The target is YosR, an SPBc2 prophage-derived thioredoxin-like protein.

Target sequence: MKVQVLTTPGCSTCNTLEKMLEKLGIHYDLIDVTEEPEFLEKYPIFTAPGLVIDDKLEFVGIPKLVELEKKLSK

Starting nanobody, numbered sequentially rather than by an antibody scheme: QLQLVESGGGLVQAGGSMRLSCAASGTLSNIIFGWHRQAPGKQRELVARIINTVTEYDDSVKGRFTISRDNTKNTVYLQMNSLKVEDTAVYYCAAIDPIYFLIGGEYKYWGQGTQVTVSS

The two are predicted to dock like this:
Amino acid sequence: MKVQVLTTPGCSTCNTLEKMLEKLGIHYDLIDVTEEPEFLEKYPIFTAPGLVIDDKLEFVGIPKLVELEKKLSK
Amino acid sequence: QLQLVESGGGLVQAGGSMRLSCAASGTLSNIIFGWHRQAPGKQRELVARIINTVTEYDDSVKGRFTISRDNTKNTVYLQMNSLKVEDTAVYYCAAIDPIYFLIGGEYKYWGQGTQVTVSS
Repeated sequence: MKVQVLTTPGCSTCNTLEKMLEKLGIHYDLIDVTEEPEFLEKYPIFTAPGLVIDDKLEFVGIPKLVELEKKLSK
Repeated sequence: QLQLVESGGGLVQAGGSMRLSCAASGTLSNIIFGWHRQAPGKQRELVARIINTVTEYDDSVKGRFTISRDNTKNTVYLQMNSLKVEDTAVYYCAAIDPIYFLIGGEYKYWGQGTQVTVSS
């Protein structure tokens, strides 16, 4: 399972999502879209963070824990 | 450089419909387009924006307005239905690079505006 967090510099809500993933024991990559703009072309978002799971944008912003656990169990 | 030209405004009765067009020139891949409006004595406000197929709307226009894009004509549209007198404003088309938008940047490219007047 490949988990990527689309982030921008100084994004406090991104830090919140990172902490949620860490508490769940999920390994993830941080993708700073200002450094890697091709990710924003593939996964358009109007606000950070974006949560990409197995090459699909599953959430924008902070998901509810129940919905996040359900998506990650697959 | 990106140039934007609006058209389609005018006078319409409340409850009526109108479609605005924003013709764009220049390279358009992966650009956020937005429609904004400014009523007399008020600040300019967002109406709708689009990137690829993803859209967002101000709550005051949800269900009544639809933003769309025709890539073959390099044109962005705003379909306005169930128009109200409070929709009266100058409507502007605007564009911004998605990265600059995400880091809090201001819209860089603006059209000249088109007047929409809704009479009761």

Every structure and binding effect described here is a computed prediction, and none has been measured.

## Positions 49, 55 and 102

Is binding lost with tryptophan in place of Arg49, phenylalanine in place of Thr55 and isoleucine in place of Leu102? In the binder's CDR2 loop, Arg49 rests against the target's Phe46 and Thr55 grazes it. Leu102, in CDR3, touches the target's Thr8, Leu40, Ile45, Phe46 and Thr47.

Yes, predicted binding declines sharply, so the starting sequence remains the working design. The variant has no reliable bound arrangement, and no single replacement can be blamed.

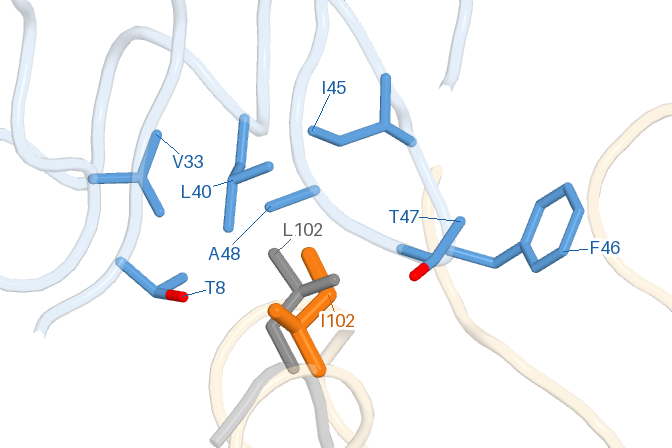
Isoleucine (orange) replaces Leu102 (gray), with target residues in blue, including Leu40, Ile45 and Phe46. Each close-up shows one of several predicted models, with close polar atoms joined by dashes; the description keeps to bonds found in a majority of the models.

## Position 54

What happens to binding with leucine in place of Val54, a CDR2 residue lying against the target's Phe46?

Predicted binding improves, and the working design takes on Leu54. It touches the target's Pro44 and Ile45 as well as Phe46. This nonpolar patch may suit leucine's shape better than valine's, though the extra contacts need not be the cause.

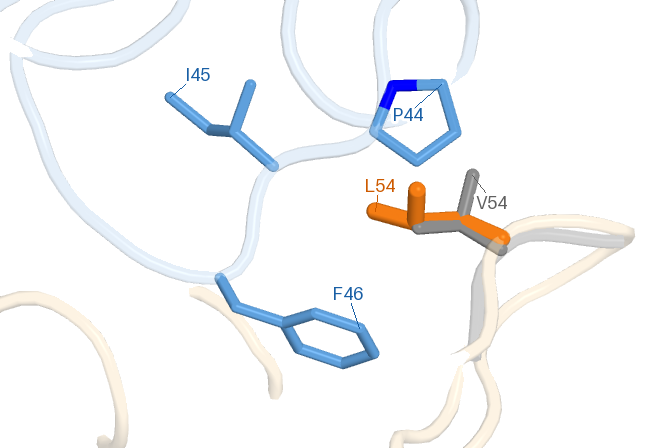
Leucine replaces Val54 beside the target's Pro44, Ile45 and Phe46.

## Position 101

Which direction does affinity move with tyrosine in place of Phe101, a CDR3 residue that meets the target's Phe46?

Downward, in the prediction, so Phe101 stays. Tyrosine keeps the same contact, which leaves the loss unexplained, although its added hydroxyl may be awkward in nonpolar surroundings.

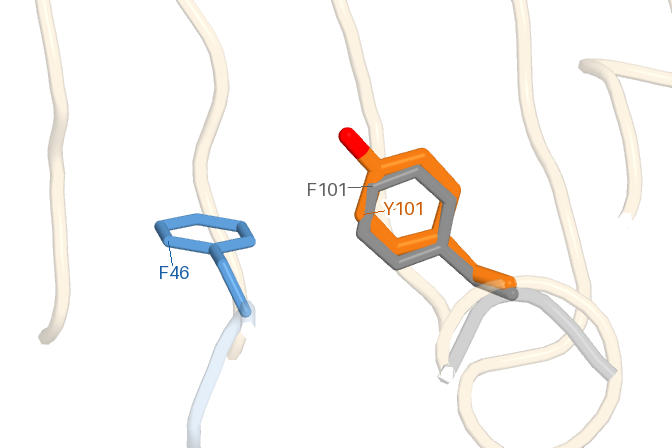
Tyrosine replaces Phe101 beside the target's Phe46.

## Positions 54, 99 and 103

Does binding suffer with phenylalanine in place of Leu54, proline in place of Ile99 and glycine in place of Ile103? Leu54 covers the target's Pro44 through Phe46. In CDR3, Ile99 touches the target's Thr34, Pro37 and Leu40, and Ile103 its Thr8.

Yes, computed binding falls steeply, and the variant is dropped. No dependable complex emerges. Phenylalanine could crowd the interface, while proline and glycine could unsettle CDR3.

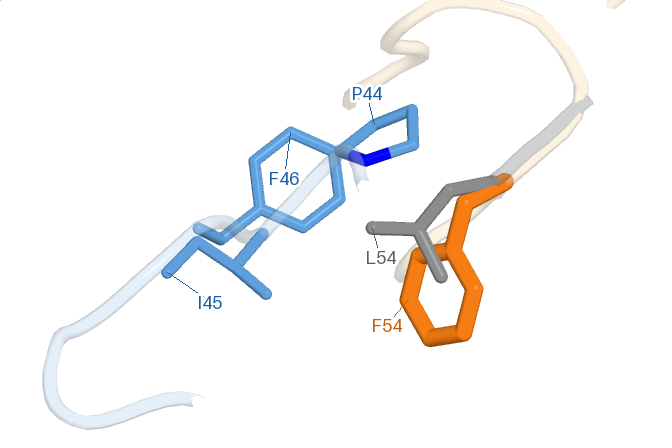
Phenylalanine replaces Leu54 near the target's Pro44, Ile45 and Phe46, with the variant overlaid on the earlier design's pose.

## Position 51

What becomes of binding with leucine in place of Ile51, which sits in CDR2 against the target's Pro44 and Phe46?

Binding is expected to improve, and Leu51 is carried forward. Its partners are unchanged, so contacts alone do not explain the gain. Branching farther from the backbone may let it fit more comfortably.

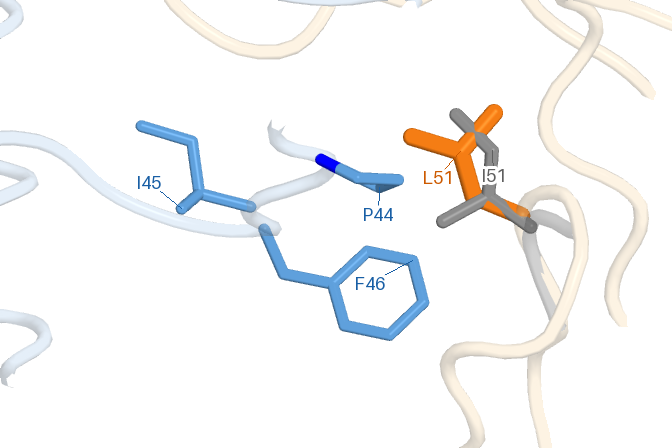
Leucine replaces Ile51 near the target's Pro44, Ile45 and Phe46.

## Position 54 again

Which way does affinity move with alanine in place of Leu54, which spans the target's Pro44, Ile45 and Phe46?

Predicted affinity stays about where it is, and Leu54 remains. Alanine gives up the Ile45 contact, while the binder's Asn52 gains a hydrogen bond to the backbone of the target's Glu41. That bond may compensate, or leucine's reach may be unnecessary.

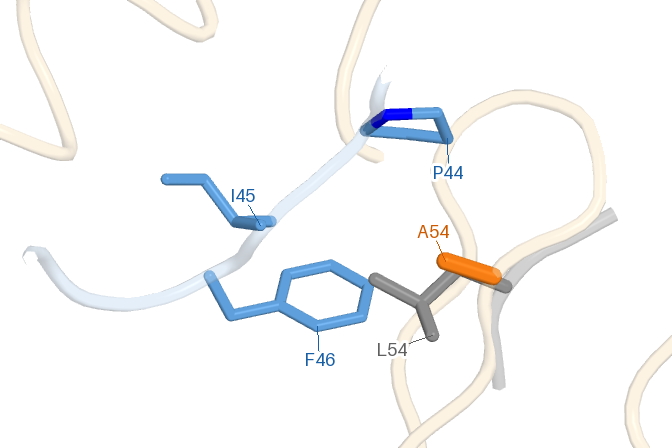
Alanine replaces Leu54 near the target's Pro44, Ile45 and Phe46.

## Positions 103 and 106

Is binding lost with leucine in place of Ile103 and glycine in place of Glu106? Within CDR3, Ile103 touches the target's Thr8, while Glu106 has no lasting contact.

No, modelled binding is preserved, and the working design is unchanged. Leu103 reaches the target's Thr34 as well as Thr8, with no evident benefit, and Gly106 stays uninvolved.

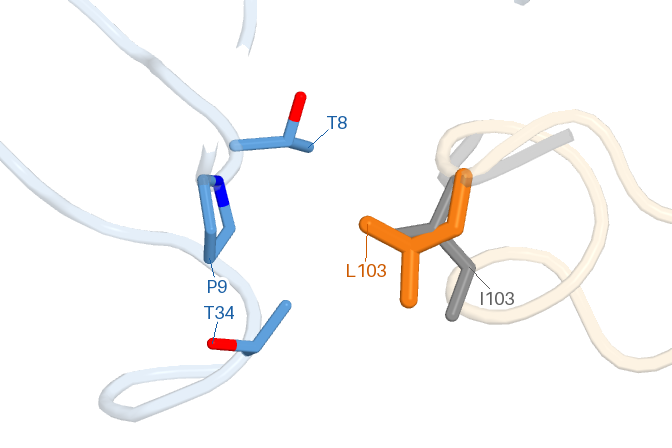
Leucine replaces Ile103 near the target's Thr8, Pro9 and Thr34.

## Positions 33, 54 and 100

What happens when the binder carries valine in place of Phe33, alanine in place of Leu54 and arginine in place of Tyr100? Leu54 lies on the target's Pro44 through Phe46, but neither Phe33 in CDR1 nor Tyr100 in CDR3 consistently touches the target.

Predicted binding improves, and all three replacements enter the working design. Ala54 again loses the target's Ile45, and the binder's Asn52 again bonds to the target's Glu41 backbone. Since alanine alone makes little difference, the binder's Val33 or Arg100 probably contributes. Neither makes a lasting target contact, so the effect may be indirect.

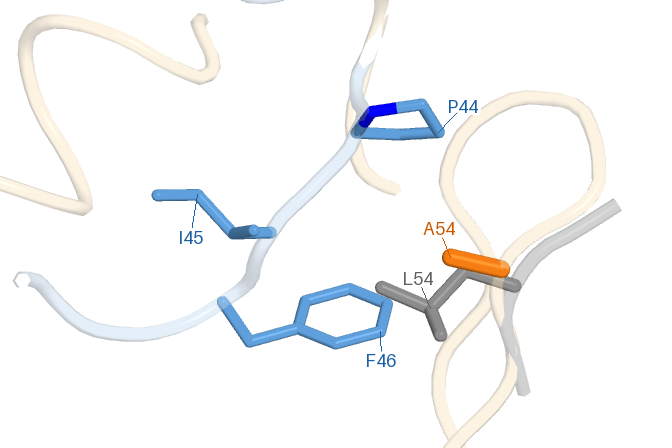
Alanine replaces Leu54 beside the target's Pro44, Ile45 and Phe46.

## Positions 52 and 99

Where does affinity go with valine in place of both Asn52 and Ile99? Asn52, in CDR2, bonds to the target's Glu41 backbone, and Ile99 touches the target's Val33, Thr34, Pro37 and Leu40.

Upward, by prediction, and both valines are kept. Val52 settles against the target's Pro44, Val99 retains only Thr34 and Pro37, and the binder's Leu102 lets go of the target's Thr8. Nonpolar packing against proline may outweigh the lost hydrogen bond, but neither replacement is tested alone.

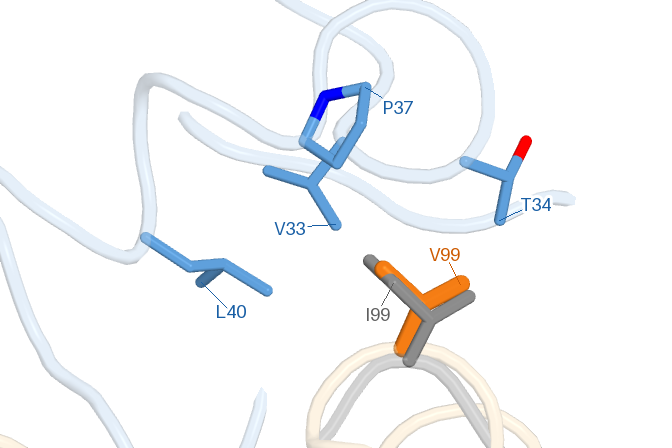
Valine replaces Ile99 near the target's Val33, Thr34, Pro37 and Leu40.

## Positions 30, 52 and 56

Does binding weaken with glycine in place of Asn30, threonine in place of Val52 and aspartate in place of Glu56? Asn30, in CDR1, touches and hydrogen-bonds to the target's Glu41. In CDR2, Val52 meets the target's Pro44 and Glu56 its Phe46.

Yes, computed binding declines, and the variant is set aside. Gly30 and Thr52 only brush the target, while Asp56 keeps its contact. The loosened hold on the target's Glu41 and Pro44 is a plausible cause.

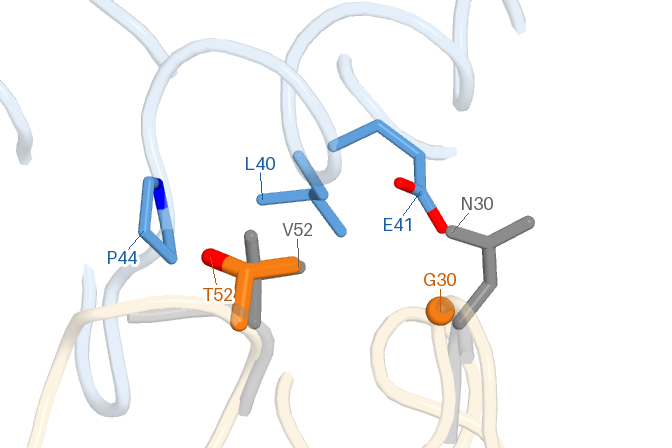
Threonine replaces Val52 and glycine replaces Asn30 near the target's Leu40, Glu41 and Pro44.

## Position 108

How does binding respond to glutamate in place of Lys108, a CDR3 residue with no persistent target contact?

It is predicted to stay level, and Lys108 remains. Glutamate does not engage the target either, which is probably why reversing the charge matters little.

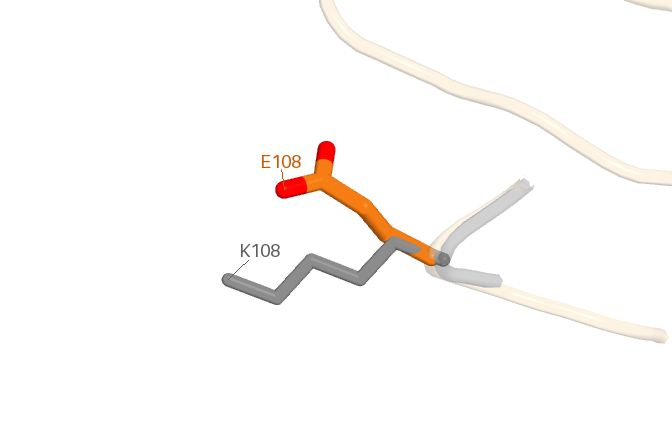
Glutamate replaces Lys108, with no target residue close enough to draw.

## Positions 56 and 103

Which direction does affinity move with aspartate in place of Glu56 and leucine in place of Ile103? The original residues touch the target's Phe46 and Thr8, respectively.

Modelled affinity hardly moves, and neither replacement is adopted. Both contacts survive, and Leu103 adds the target's Thr34, while the binder's Val99 loses the target's Pro37. These conservative replacements seem merely to redistribute the packing.

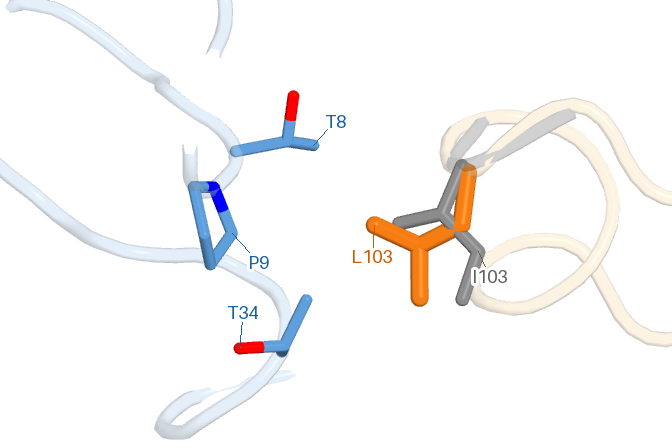
Leucine replaces Ile103 beside the target's Thr8, Pro9 and Thr34.

## Positions 30, 52 and 101

Is binding lost with aspartate in place of Asn30, leucine in place of Val52 and glutamine in place of Phe101? The originals engage the target's Glu41, Pro44 and Phe46, respectively.

Yes, predicted binding drops heavily, and the working design stands. Asp30 loses the target's Glu41, perhaps through charge repulsion, and polar Gln101 only skims Phe46. Either loss could outweigh the new contacts, which link Leu52 to the target's Glu41 and the binder's Leu102 to the target's Thr8.

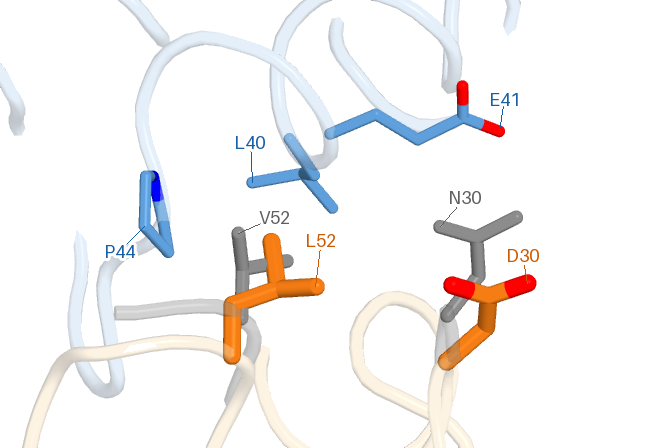
Leucine replaces Val52 and aspartate replaces Asn30 near the target's Leu40, Glu41 and Pro44.

## Positions 32 and 55

What happens to binding with leucine in place of Ile32 and serine in place of Thr55? Ile32, in CDR1, presses against the target's Phe46, which Thr55 only grazes.

Binding is expected to stay level, and neither replacement is kept. Both contacts persist, probably because the chemistry is similar, although the binder's Asn30 loses its hydrogen bond to the target's Glu41.

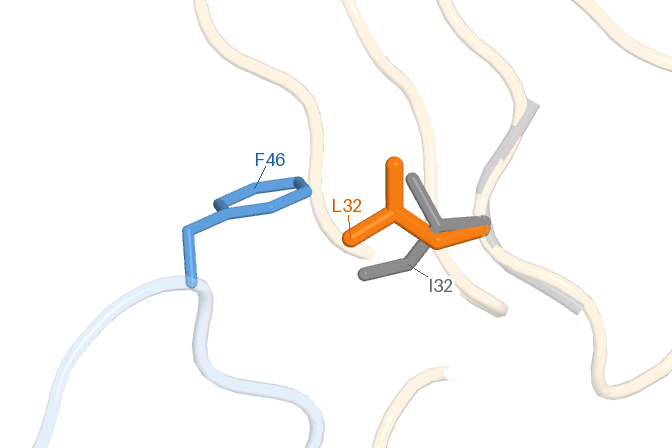
Leucine replaces Ile32 beside the target's Phe46.

## Positions 49 and 103

Which way does affinity shift with isoleucine in place of Arg49 and leucine in place of Ile103? Arg49 lies against the target's Phe46, and Ile103 against its Thr8.

Far downward, in the prediction, so the variant is discarded. Both contacts remain and Leu103 adds the target's Thr34, but the binder's Pro98 loses the target's Leu40. Earlier variants tolerate Leu103, so suspicion falls on position 49. Arginine can attract an aromatic ring through its flat, positively charged tip, which isoleucine lacks.

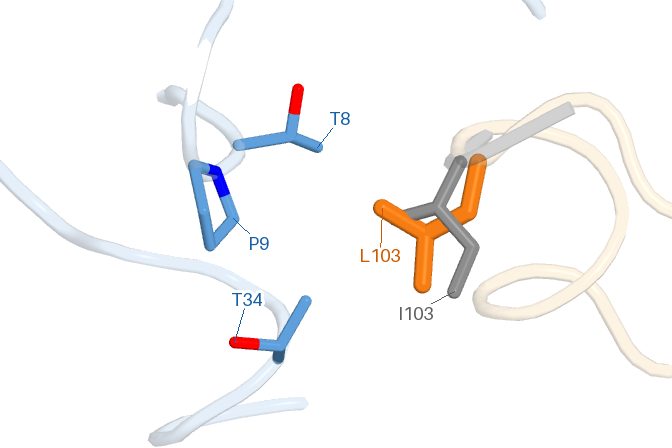
Leucine replaces Ile103 near the target's Thr8, Pro9 and Thr34.

## Positions 32 and 56

Does binding suffer with alanine in place of Ile32 and aspartate in place of Glu56, where both originals touch the target's Phe46?

Yes, computed binding declines severely, and the variant is left behind. Asp56 still reaches the ring, but Ala32 has no lasting contact. Because Asp56 is tolerated alongside Leu103, lost nonpolar bulk at position 32 is the likelier cause.

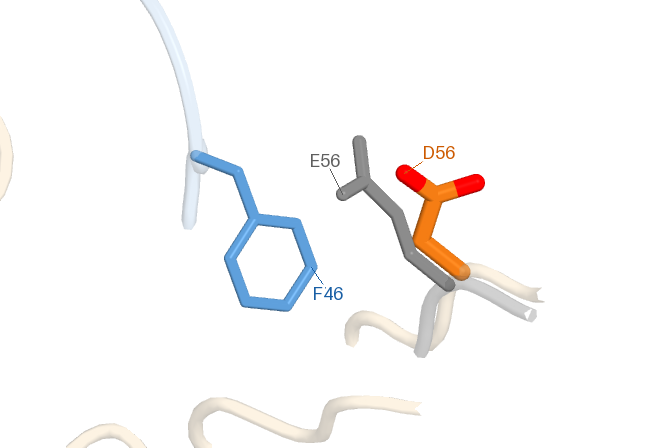
Aspartate replaces Glu56 beside the target's Phe46.

## Position 51 again

What happens to binding with glutamate in place of Leu51, which rests on the target's Pro44 and Phe46?

Predicted binding deteriorates greatly, so Leu51 stays. No convincing bound structure emerges, probably because burying a charge against this nonpolar patch is costly.

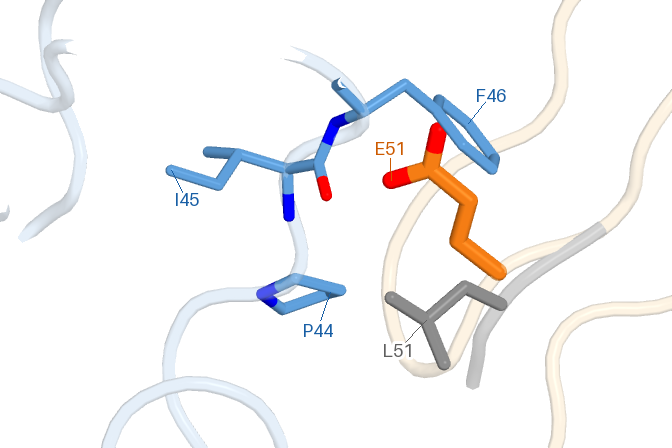
Glutamate replaces Leu51 near the target's Pro44, Ile45 and Phe46, with the variant overlaid on the earlier design's pose.

## What the predictions favor

The best design carries Val33, Leu51, Val52, Ala54, Val99 and Arg100. It is predicted to bind far better than the starting nanobody, through a confidently modelled interface.

Its sequence: QLQLVESGGGLVQAGGSMRLSCAASGTLSNIIVGWHRQAPGKQRELVARILVTATEYDDSVKGRFTISRDNTKNTVYLQMNSLKVEDTAVYYCAAIDPVRFLIGGEYKYWGQGTQVTVSS

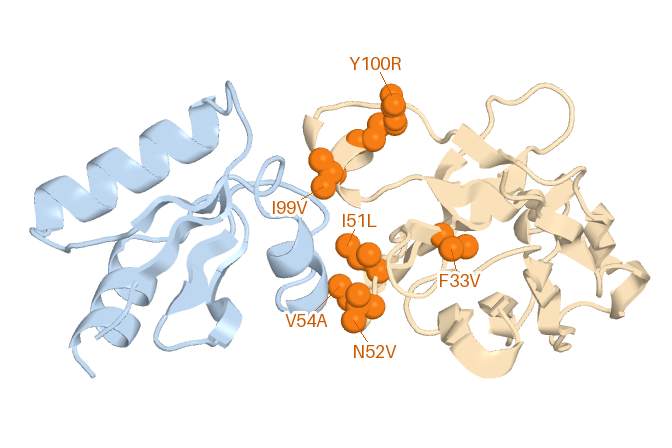
The final complex shows the target in pale blue and the binder in pale orange, with side chains that differ from the start as orange spheres.

Above all, the predictions favor a binder that surrounds the target's Phe46 and covers its Pro44. On the binder, that means isoleucine or leucine at 32, arginine at 49, leucine at 51 and phenylalanine at 101, probably helped by valine at 52. Position 54 accepts alanine or leucine, and 56 appears to accept either acidic residue.

Nearby, the binder's neutral, polar Asn30 meets the target's Glu41, although their hydrogen bond seems dispensable. The nonpolar CDR3 residues Pro98, Val99, Leu102 and Ile103 extend the interface over the target's Thr8, Thr34, Pro37, Leu40 and Ile45 through Thr47.

The clearest replacements to avoid are glutamate at 51 and tyrosine at 101, each tested alone. Combined variants also argue against removing Arg49, shrinking position 32 to alanine or placing an acid opposite the target's Glu41. Extra contacts do not reliably improve predicted binding, which seems to depend more on well-fitting, mostly nonpolar side chains around the target's Phe46.